# Substitutions in an antibody Fv against a DUF2188 domain-containing protein

The target is a DUF2188 domain-containing protein, or possibly one domain of it. Its site spans helices, strands and loops, mixing charged, polar and hydrophobic side chains.

Target sequence: MAKYDVYKDGEGDWTIVPEGQKIVAPVDVIAMNGAAAETLADVQRIATTKRAGFEANRTHVKSQAVVNRFGPYELAGTIEV

Starting Fv: VH: QVQLVQSGAEVKKPGSSVKVSCKASGGIISNLAISWVRQAPGQGLEWMGWIIPILGKTNYAQKFQGRVIITADESSNTAYMELNSLKSEDTAVYYCAKGRGEVREDVPVFPTFDFDIWGQGTMVTVSS VL: DIVLTQTPLSLPVSLGDQASISCRSSQSLDPFNPYGALHWYLQKPGQSPKLLIYKVSRRFSGVPDRFSGSGSGTDFTLKISRVEAEDLGVYFCSQATRSLTVTFGAGTKLELK

Predicted complex (target, then binder):
């Protein structure tokens, strides 16, 4: 099982990174729609029940401008998948 | 503040083509995701396609695939929508619209389609 | 393709009334589609559409707090707590798919009784 840090971004969506990973490009992220997941518990449940979708949506972000566009990022907690 | 100003109204005959322009100011067109949306008289909104010039990519609604060409010209800061083989049912107001935000780098990862700025609309009338 | 079904198609009101507009999607919101959030627009007569609510519940800049959006899954609602004359017009919901195609609901006309 892998651990992830879960951040709420400035748009109200979730940015999920491997545990300990800073949100500084280059960075691998998984995005989750804040309308589909209201709480950290929702994020954990969705990541677990839709694991294939969660893992398939890992995106490598090369640009700090893209990272900054969706900031600030506020740590909400961790999940295990 | 980005603004989108469109070309003027057009009257066209069936079988001809129309090319509507959408000039951006207050921002650089290459850093925008520009969609074209039309509205027939008394009808709802119908998305036609988008261009994201910094990515060099377009996408068209299946209904318009093969008839629509969306382009952008950096030197004039203008996007264009060309619709070919016009029919009377193509009579509509044509809007350009941008998704929220701008990306100044080569790799915009998450363009948005919540259209925050719209052009004023261009009436295209197709009649014999 | 996602179909958005708005109800009602016409909503007659008196000024000061509360109004509620429904948008139902043919598929549940995909949690991994960053484009799949539901948005609301108002089109006043003779004008371009204007963004009111993005991502289900976020009021766009300058939108009065009498507008609120809510919903989850397939069912989404726009509410206006006290209708003012400037709120009259046609309301559209919209959503984008993972294949980056955009769909709109057919619209709800908010009009005086």
């Amino acid at each position: 099982m892998a651990k992830y840090d879960v951040y709420k971004d400035g748009e109200g969506d979730w940015t999920i990174v491997p545990e300990g990973q800073k949100i500084v490009a280059p960075v691998d992220v998984i995005a989750m729609n804040g309308a589909a997941a209201e709480t950290l518990a929702d994020v954990q449940r969705i990541a677990t029940t839709k694991r294939a979708g969660f893992e398939a949506n890992r995106t490598h972000v090369k640009s700090q401008a893209v990272v900054n566009r969706f900031g600030p990022y506020e740590l909400a907690g961790t999940i295990e998948v | 503040q980005v603004q989108l100003v469109q070309s003027g109204a057009e009257v066209k005959k069936p079988g001809s083509s129309v090319k509507v322009s959408c000039k951006a100011s207050g921002g650089i067109i290459s850093n925008l995701a520009i969609s074209w949306v039309r509205q027939a008289p008394g009808q709802g909104l119908e998305w036609m396609g988008w261009i994201i010039p910094i990515l060099g990519k377009t996408n068209y609604a299946q209904k318009f695939q093969g008839r629509v060409i969306i382009t952008a010209d950096e030197s004039s800061n203008t996007a264009y929508m060309e619709l070919n083989s016009l029919k009377s049912e193509d009579t509509a107001v044509y809007y350009c619209a941008k998704g929220r935000g701008e990306v100044r780098e080569d790799v915009p990862v998450f363009p948005t389609f919540d259209f925050d700025i719209w052009g004023q609309g261009t009436m295209v009338t197709v009649s014999s | 393709d996602i179909v958005l079904t708005q109800t009602p198609l016409s909503l007659p009101v008196s000024l000061g009334d509360q109004a509620s507009i429904s948008c139902r999607s043919s598929q549940s919101l995909d949690p991994f589609n960053p484009y799949g959030a539901l948005h609301w627009y108002l089109q006043k007569p003779g004008q371009s559409p204007k963004l009111l609510i993005y991502k289900v519940s976020r009021r766009f800049s300058g939108v009065p707090d009498r507008f609120s959006g809510s919903g989850s899954g397939t069912d989404f609602t726009l509410k206006i707590s006290r209708v003012e004359a400037e709120d009259l017009g046609v309301y559209f919901c919209s959503q984008a798919t993972r294949s980056l195609t955009v769909t709109f609901g057919a619209g709800t006309k908010l009009e005086l009784k």

Every structure and binding effect here is computed, not measured. Numbering is sequential along each chain, and binder residues are marked VH or VL. Each variant is built on, and compared with, the best design so far. The starting Fv has no reliably modelled position on the target, so its contacts are unknown.

## VH Val109→Ile, VL Asp30→Glu and VL Lys55→Gly

Would predicted binding suffer if these substitutions lengthened side chains in CDR-H3 and CDR-L1 and removed one from CDR-L2?

Yes, it would. The Fv still finds no settled position, so contacts cannot explain the decline, and the starting design stays.

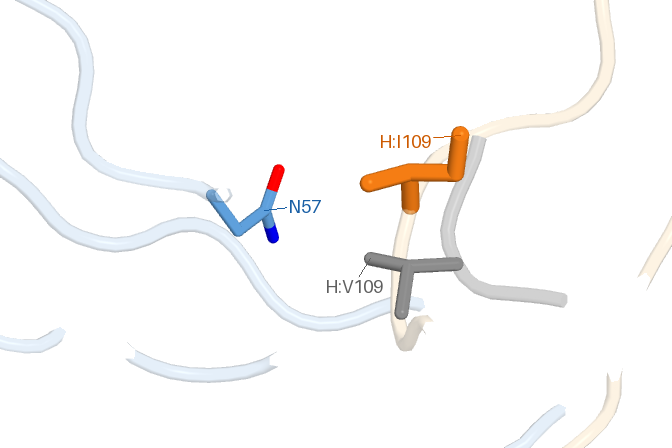
VH Val109→Ile near target Asn57, with the old binder overlaid on the new pose, the old side chain gray, the new one orange and target residues blue. Here and below, any dashes link polar atoms that lie close in one sampled model; the discussion ignores those that don't recur across predictions.

## VL Pro31→Leu and VL Tyr54→Ile

Does replacing this CDR-L1 proline and framework tyrosine with aliphatic residues improve predicted binding, or is it a liability?

It is a predicted liability. Placement remains uncertain, and neither substitution can be blamed individually.

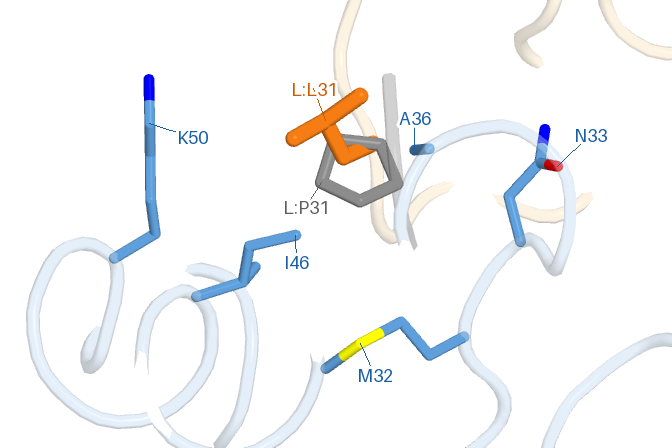
VL Pro31→Leu with target Met32, Asn33, Ala36, Ile46 and Lys50.

## VH Glu105→Asp, VH Val109→Ala and VL Lys55→Arg

Would shortening two CDR-H3 side chains and swapping one CDR-L2 base for another give a better predicted binder?

No, a worse one. All charges are preserved, but without a dependable model of the complex the cause is unclear.

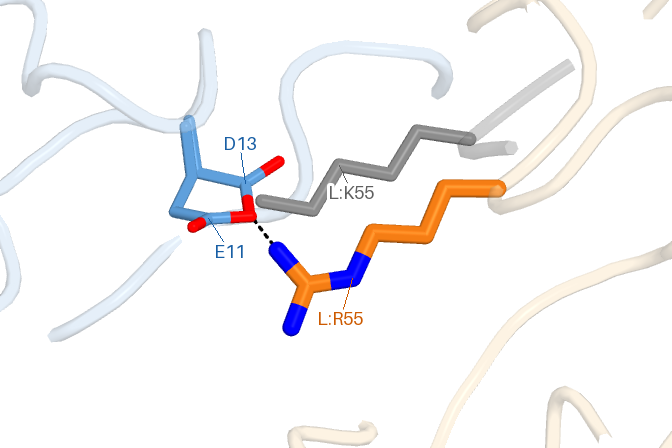
VL Lys55→Arg with target Glu11 and Asp13.

## VH Glu105→Tyr, VL Pro31→Phe and VL Val56→Met

Does adding bulk to CDR-H3, CDR-L1 and CDR-L2 strengthen or weaken the modelled complex?

It weakens it. Despite the extra hydrophobic surface, no clear binding position emerges.

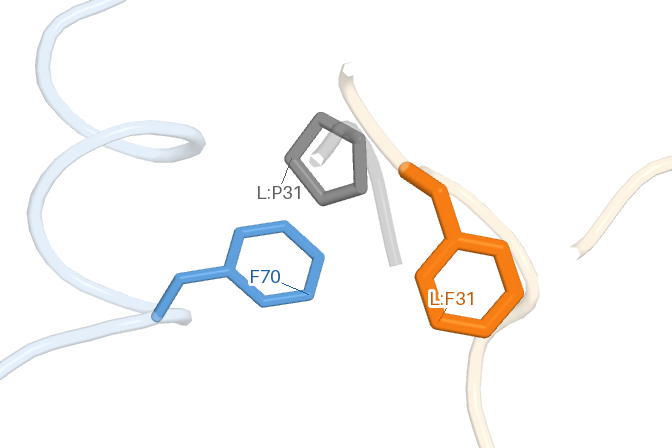
VL Pro31→Phe near target Phe70, with the old binder overlaid on the new pose.

## VH Glu105→Ile

Would one anticipate poorer binding when this CDR-H3 acid alone becomes hydrophobic?

Yes, weaker binding is predicted. No contacts can be assigned, but Asp, Tyr and Ile have all appeared here in poorer variants, suggesting that glutamate's length and charge both matter.

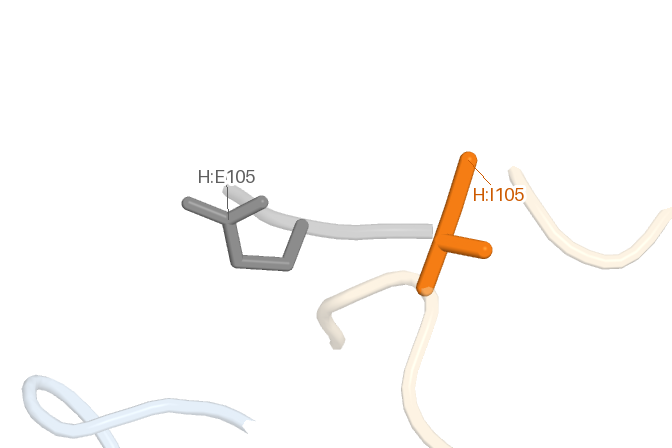
VH Glu105→Ile, with the old binder overlaid on the new pose.

## VH Arg104→Val

What happens to predicted binding strength when the neighbouring CDR-H3 arginine becomes valine?

It increases, and this variant becomes the best design so far. The Fv now settles on the target, although VH Val104 makes no consistent contact. Replacing a long, charged side chain with a compact one may help the loop adopt a suitable shape.

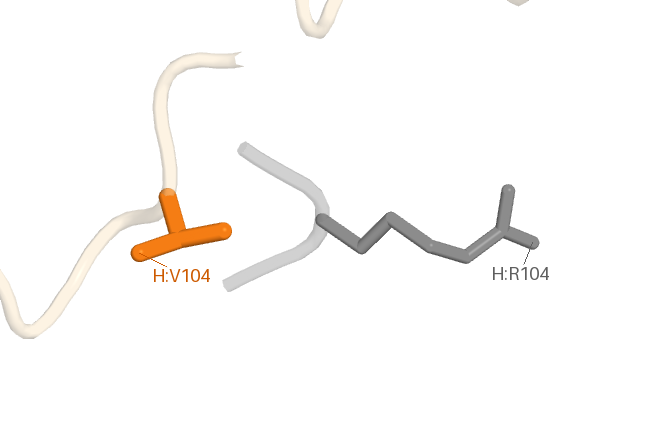
VH Arg104→Val, with the old binder overlaid on the new pose.

## VL Pro31→Ile

VL Pro31 rests against target Ile46 and shares a backbone-to-backbone hydrogen bond with target Asn33. Would predicted binding suffer with isoleucine here?

Yes, severely, and the Fv loses its defined position. Proline's ring restrains the backbone and may hold CDR-L1 in shape, which would also fit the poorer variants containing Leu or Phe here.

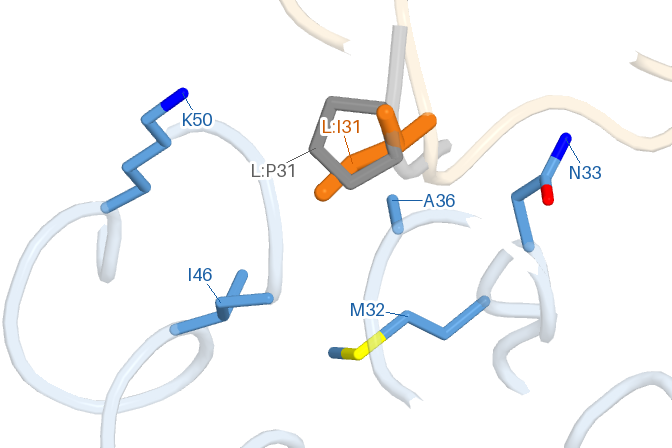
VL Pro31→Ile with target Met32, Asn33, Ala36, Ile46 and Lys50.

## VL Tyr54→Trp

Framework residue VL Tyr54 only grazes target Glu11. Is tryptophan a predicted improvement or a liability?

Neither; it is about neutral and is not kept. The larger ring makes no lasting contact, while VH Asp106 gains a hydrogen bond to the backbone of target Lys62. VL position 54 seems peripheral.

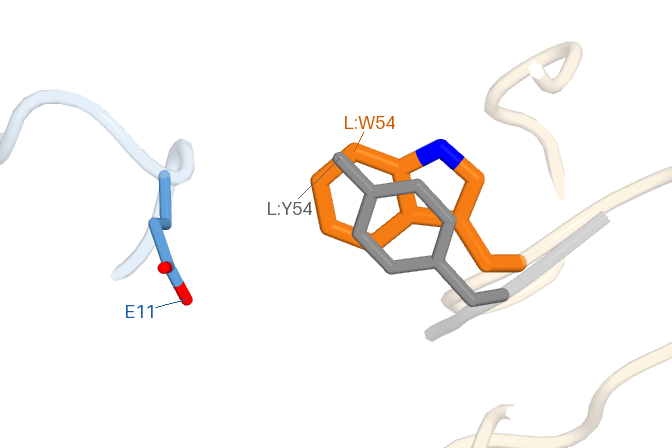
VL Tyr54→Trp with target Glu11.

## VH Arg100→Tyr and VL Leu29→Tyr

VH Arg100 in CDR-H3 forms a salt bridge with target Glu11, and VL Leu29 in CDR-L1 lies against target Ala35 and Ala36. Would two tyrosines give a better predicted binder?

No, a worse one, which no longer docks reliably. Tyrosine cannot supply the positive charge and may fit poorly against the alanines; either could be responsible.

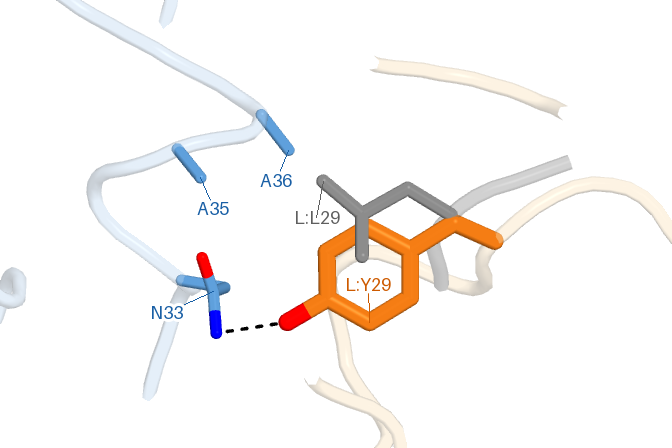
VL Leu29→Tyr with target Asn33, Ala35 and Ala36.

## VH Lys57→Glu

VH Lys57 in CDR-H2 has no regular partner on the target. Does reversing its charge strengthen or weaken the modelled complex?

It does neither appreciably, so lysine stays. Glutamate also finds no partner, which probably explains the indifference, although VL Leu29 loses touch with target Ala36.

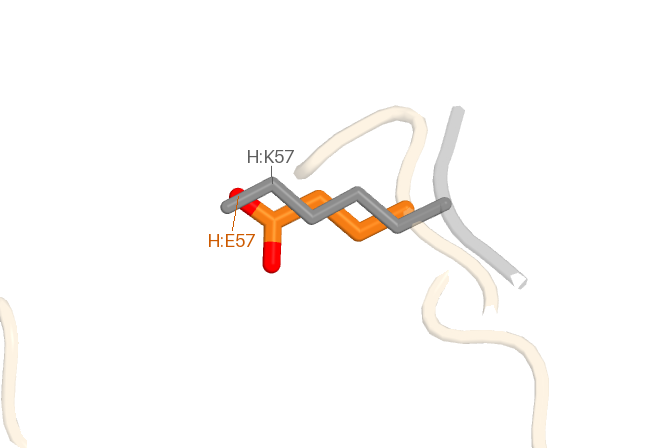
VH Lys57→Glu in close-up.

## VL Gly36→Thr

VL Gly36 in CDR-L1 makes no stable contact with the target. Would one anticipate poorer binding with threonine?

No, better binding is predicted, and the substitution is kept. Threonine hydrogen-bonds to target Asn33, as does the backbone of VL Asp30. VL Pro34 now meets target Asp13, and VH Val104 meets target Val66. The added hydroxyl suits asparagine's amide, and losing glycine may also stiffen the loop.

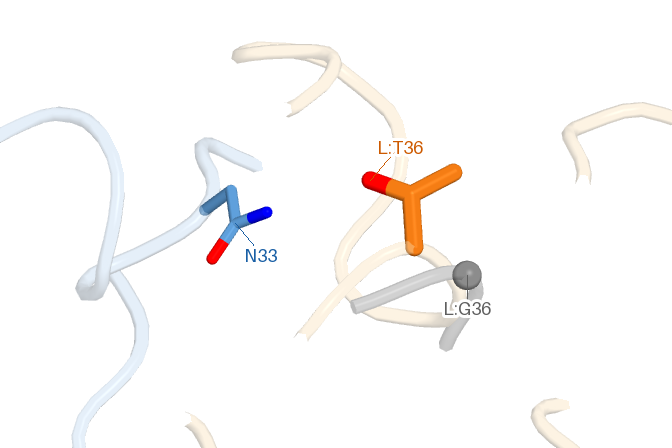
VL Gly36→Thr with target Asn33.

## VH Phe110→Ala and VL Leu29→Val

VH Phe110 in CDR-H3 packs against target Val66 and Phe70, while VL Leu29 covers target Ala35 and Ala36. How does shrinking both affect predicted binding strength?

It decreases, and both are dropped. The alanine has no steady partner, and the valine only brushes target Asn33 and Ala36. The recently gained contacts of VH Val104, VL Pro34 and VL Thr36 also disappear. Looser packing is a plausible cause, but this variant cannot show which position matters.

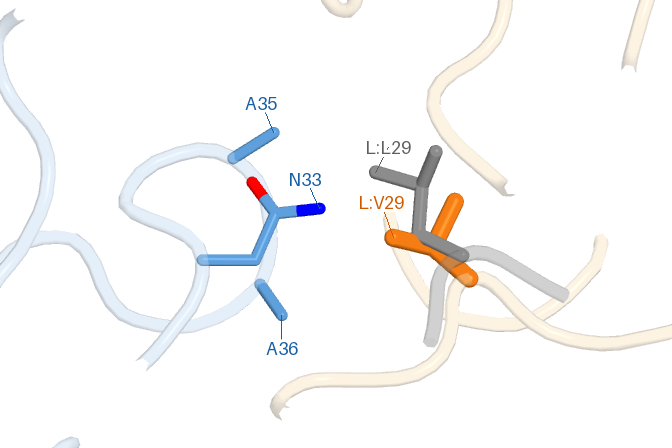
VL Leu29→Val with target Asn33, Ala35 and Ala36.

## VH Leu32→Tyr, VH Phe110→Ala and VL Ala37→Ser

VH Leu32 in CDR-H1 has no steady contact, VH Phe110 touches target Val66 and Phe70, and VL Ala37 in CDR-L1 skims target Asn33. Would predicted binding suffer with these substitutions?

No, it would hold roughly steady, and none is adopted. The tyrosine finds no partner, the alanine still reaches target Phe70, and the serine grazes target Ala35. VL Leu29 leaves target Ala36, while VL Thr36 and VL Arg98 lose hydrogen bonds to target Asn33 and Asn57 respectively. The ring of VH Phe110 may be dispensable.

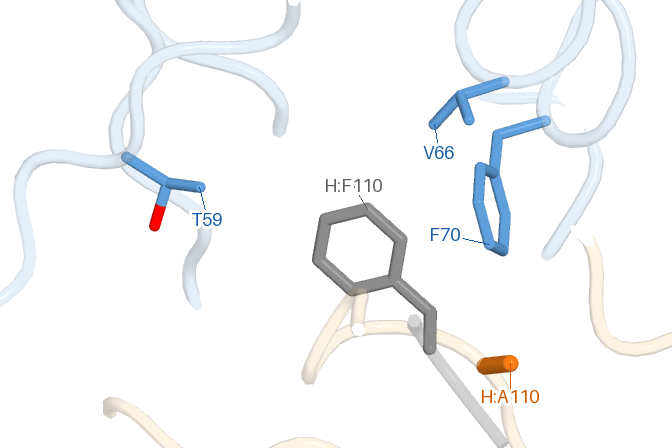
VH Phe110→Ala with target Thr59, Val66 and Phe70.

## VH Asn31→Lys and VH Phe110→Ala

VH Asn31 in CDR-H1 does not engage the target, whereas VH Phe110 sits against target Val66 and Phe70. Is this pair a predicted improvement or a liability?

It improves predicted binding, and both are carried forward. The lysine makes no steady contact, and the alanine lightly touches target Arg69. VH Val104 gains packing against that arginine, while VL Arg98 loses its hydrogen bond to target Asn57. Removing the ring may let CDR-H3 resettle, but neither substitution is tested alone.

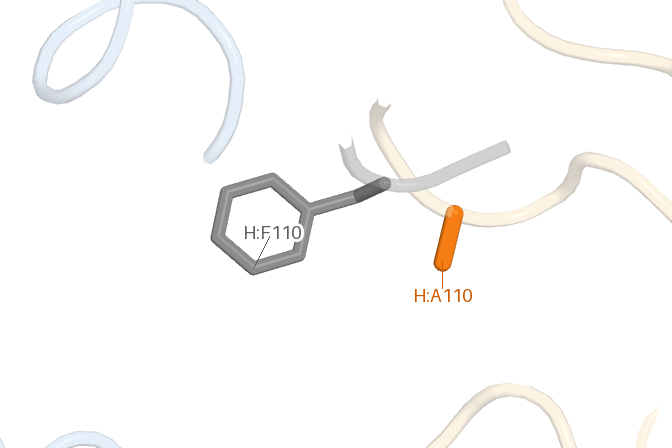
VH Phe110→Ala, with the old binder overlaid on the new pose.

## VL Leu29→Val

VL Leu29 still lies against target Ala35 and Ala36. Would valine, as the only substitution, give a better predicted binder?

No, a far worse one. Valine touches both alanines and VL Pro31 gains target Ala36, but other contacts go: VL Pro31 with target Lys50, VL Pro34 with target Asp13, and VH Val104 with target Ala65. VL Arg58 also approaches the like charge of target Lys8. The shorter side chain may shift the whole Fv in reaching the same patch. With tyrosine also appearing in a poorer variant, leucine's size and shape seem preferred.

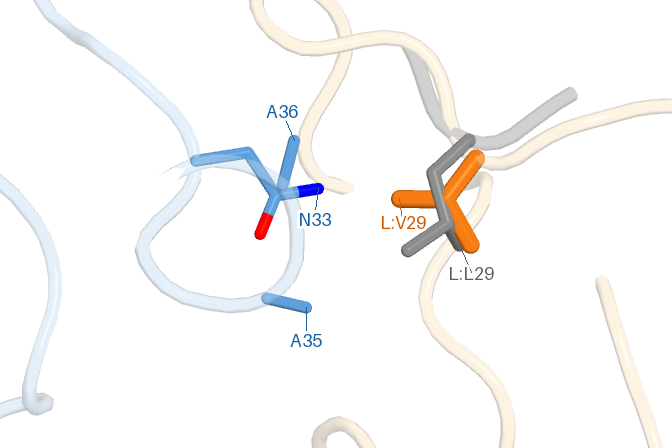
VL Leu29→Val with target Asn33, Ala35 and Ala36.

## VH Val109→Gly, VL Tyr35→Ser and VL Ala37→Ser

VH Val109 in CDR-H3 leans on target Phe70. In CDR-L1, VL Tyr35 has no steady partner and VL Ala37 skims target Asn33. Do these substitutions strengthen or weaken the modelled complex?

They strengthen it greatly, and all are kept. The new residues touch little: glycine brushes target Arg69 and Phe70, VL Ser37 grazes target Ala35, and VL Ser35 has no regular contact.

CDR-H3 changes partners, however. VH Glu105 gains a hydrogen bond to the backbone of target Ser63, and VH Val107 and Pro108 settle against target Thr59. VH Val104 leaves target Ala65 and Arg69, and VH Val107 leaves target Val66. Glycine's flexibility might permit this, but the credit belongs to the three substitutions together.

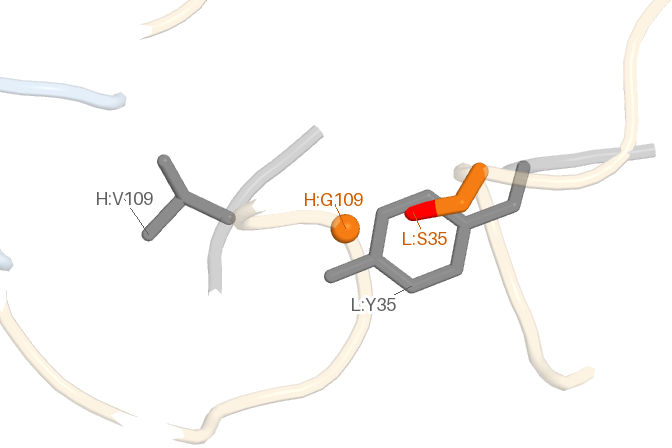
VH Val109→Gly and VL Tyr35→Ser, with the old binder overlaid on the new pose.

## The resulting design

This last variant is the best overall, with a confidently modelled interface and far better predicted binding than the start. It carries VH Asn31→Lys, Arg104→Val, Val109→Gly and Phe110→Ala, plus VL Tyr35→Ser, Gly36→Thr and Ala37→Ser.

Final Fv: VH: QVQLVQSGAEVKKPGSSVKVSCKASGGIISKLAISWVRQAPGQGLEWMGWIIPILGKTNYAQKFQGRVIITADESSNTAYMELNSLKSEDTAVYYCAKGRGEVVEDVPGAPTFDFDIWGQGTMVTVSS VL: DIVLTQTPLSLPVSLGDQASISCRSSQSLDPFNPSTSLHWYLQKPGQSPKLLIYKVSRRFSGVPDRFSGSGSGTDFTLKISRVEAEDLGVYFCSQATRSLTVTFGAGTKLELK

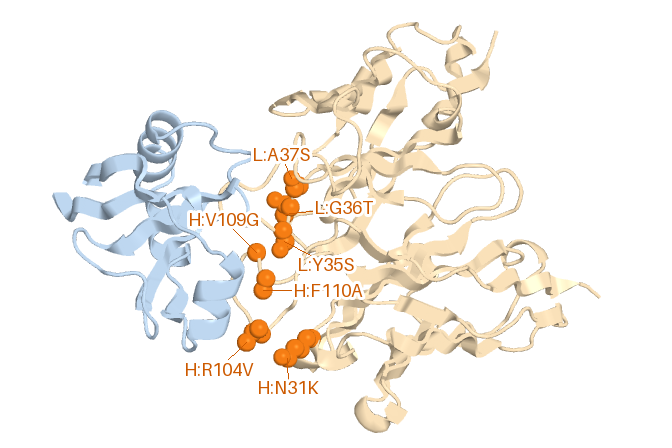
The final complex, with the target pale blue, the binder pale orange and side chains that differ from the start as orange spheres.

## What the target wants from a binder

The predictions favor a CDR-L1 with leucine at VL 29 against target Ala35 and proline at VL 31 against target Ile46. The aromatic VL Phe32 nestles among target Ile46, Lys50, Gly53, Phe54 and Asn57, though it is never varied. Target Asn33 takes hydrogen bonds from the loop's backbone and from a small hydroxyl-bearing residue, VL Thr36.

In CDR-H3, they favor compact hydrophobic residues: VH Val104 against target Val66, VH Val107 against target Thr59 and Phe70, and VH Pro108 against target Thr59. VH Glu105 hydrogen-bonds to target Lys62 and Ser63, and the loop's backbone to target Arg69. Small residues at VH 109 and 110 work in the combinations kept, though alanine at either also appears in a poorer variant.

Positive side chains suit the acidic patch, where VH Arg100 pairs with target Glu11 and VL Lys55 with target Glu11 and Asp13. The predictions argue against arginine at VH 104 and against replacing VL Leu29, VL Pro31 or VH Glu105. Variants that remove either salt-bridging charge also fare worse, though always alongside other substitutions.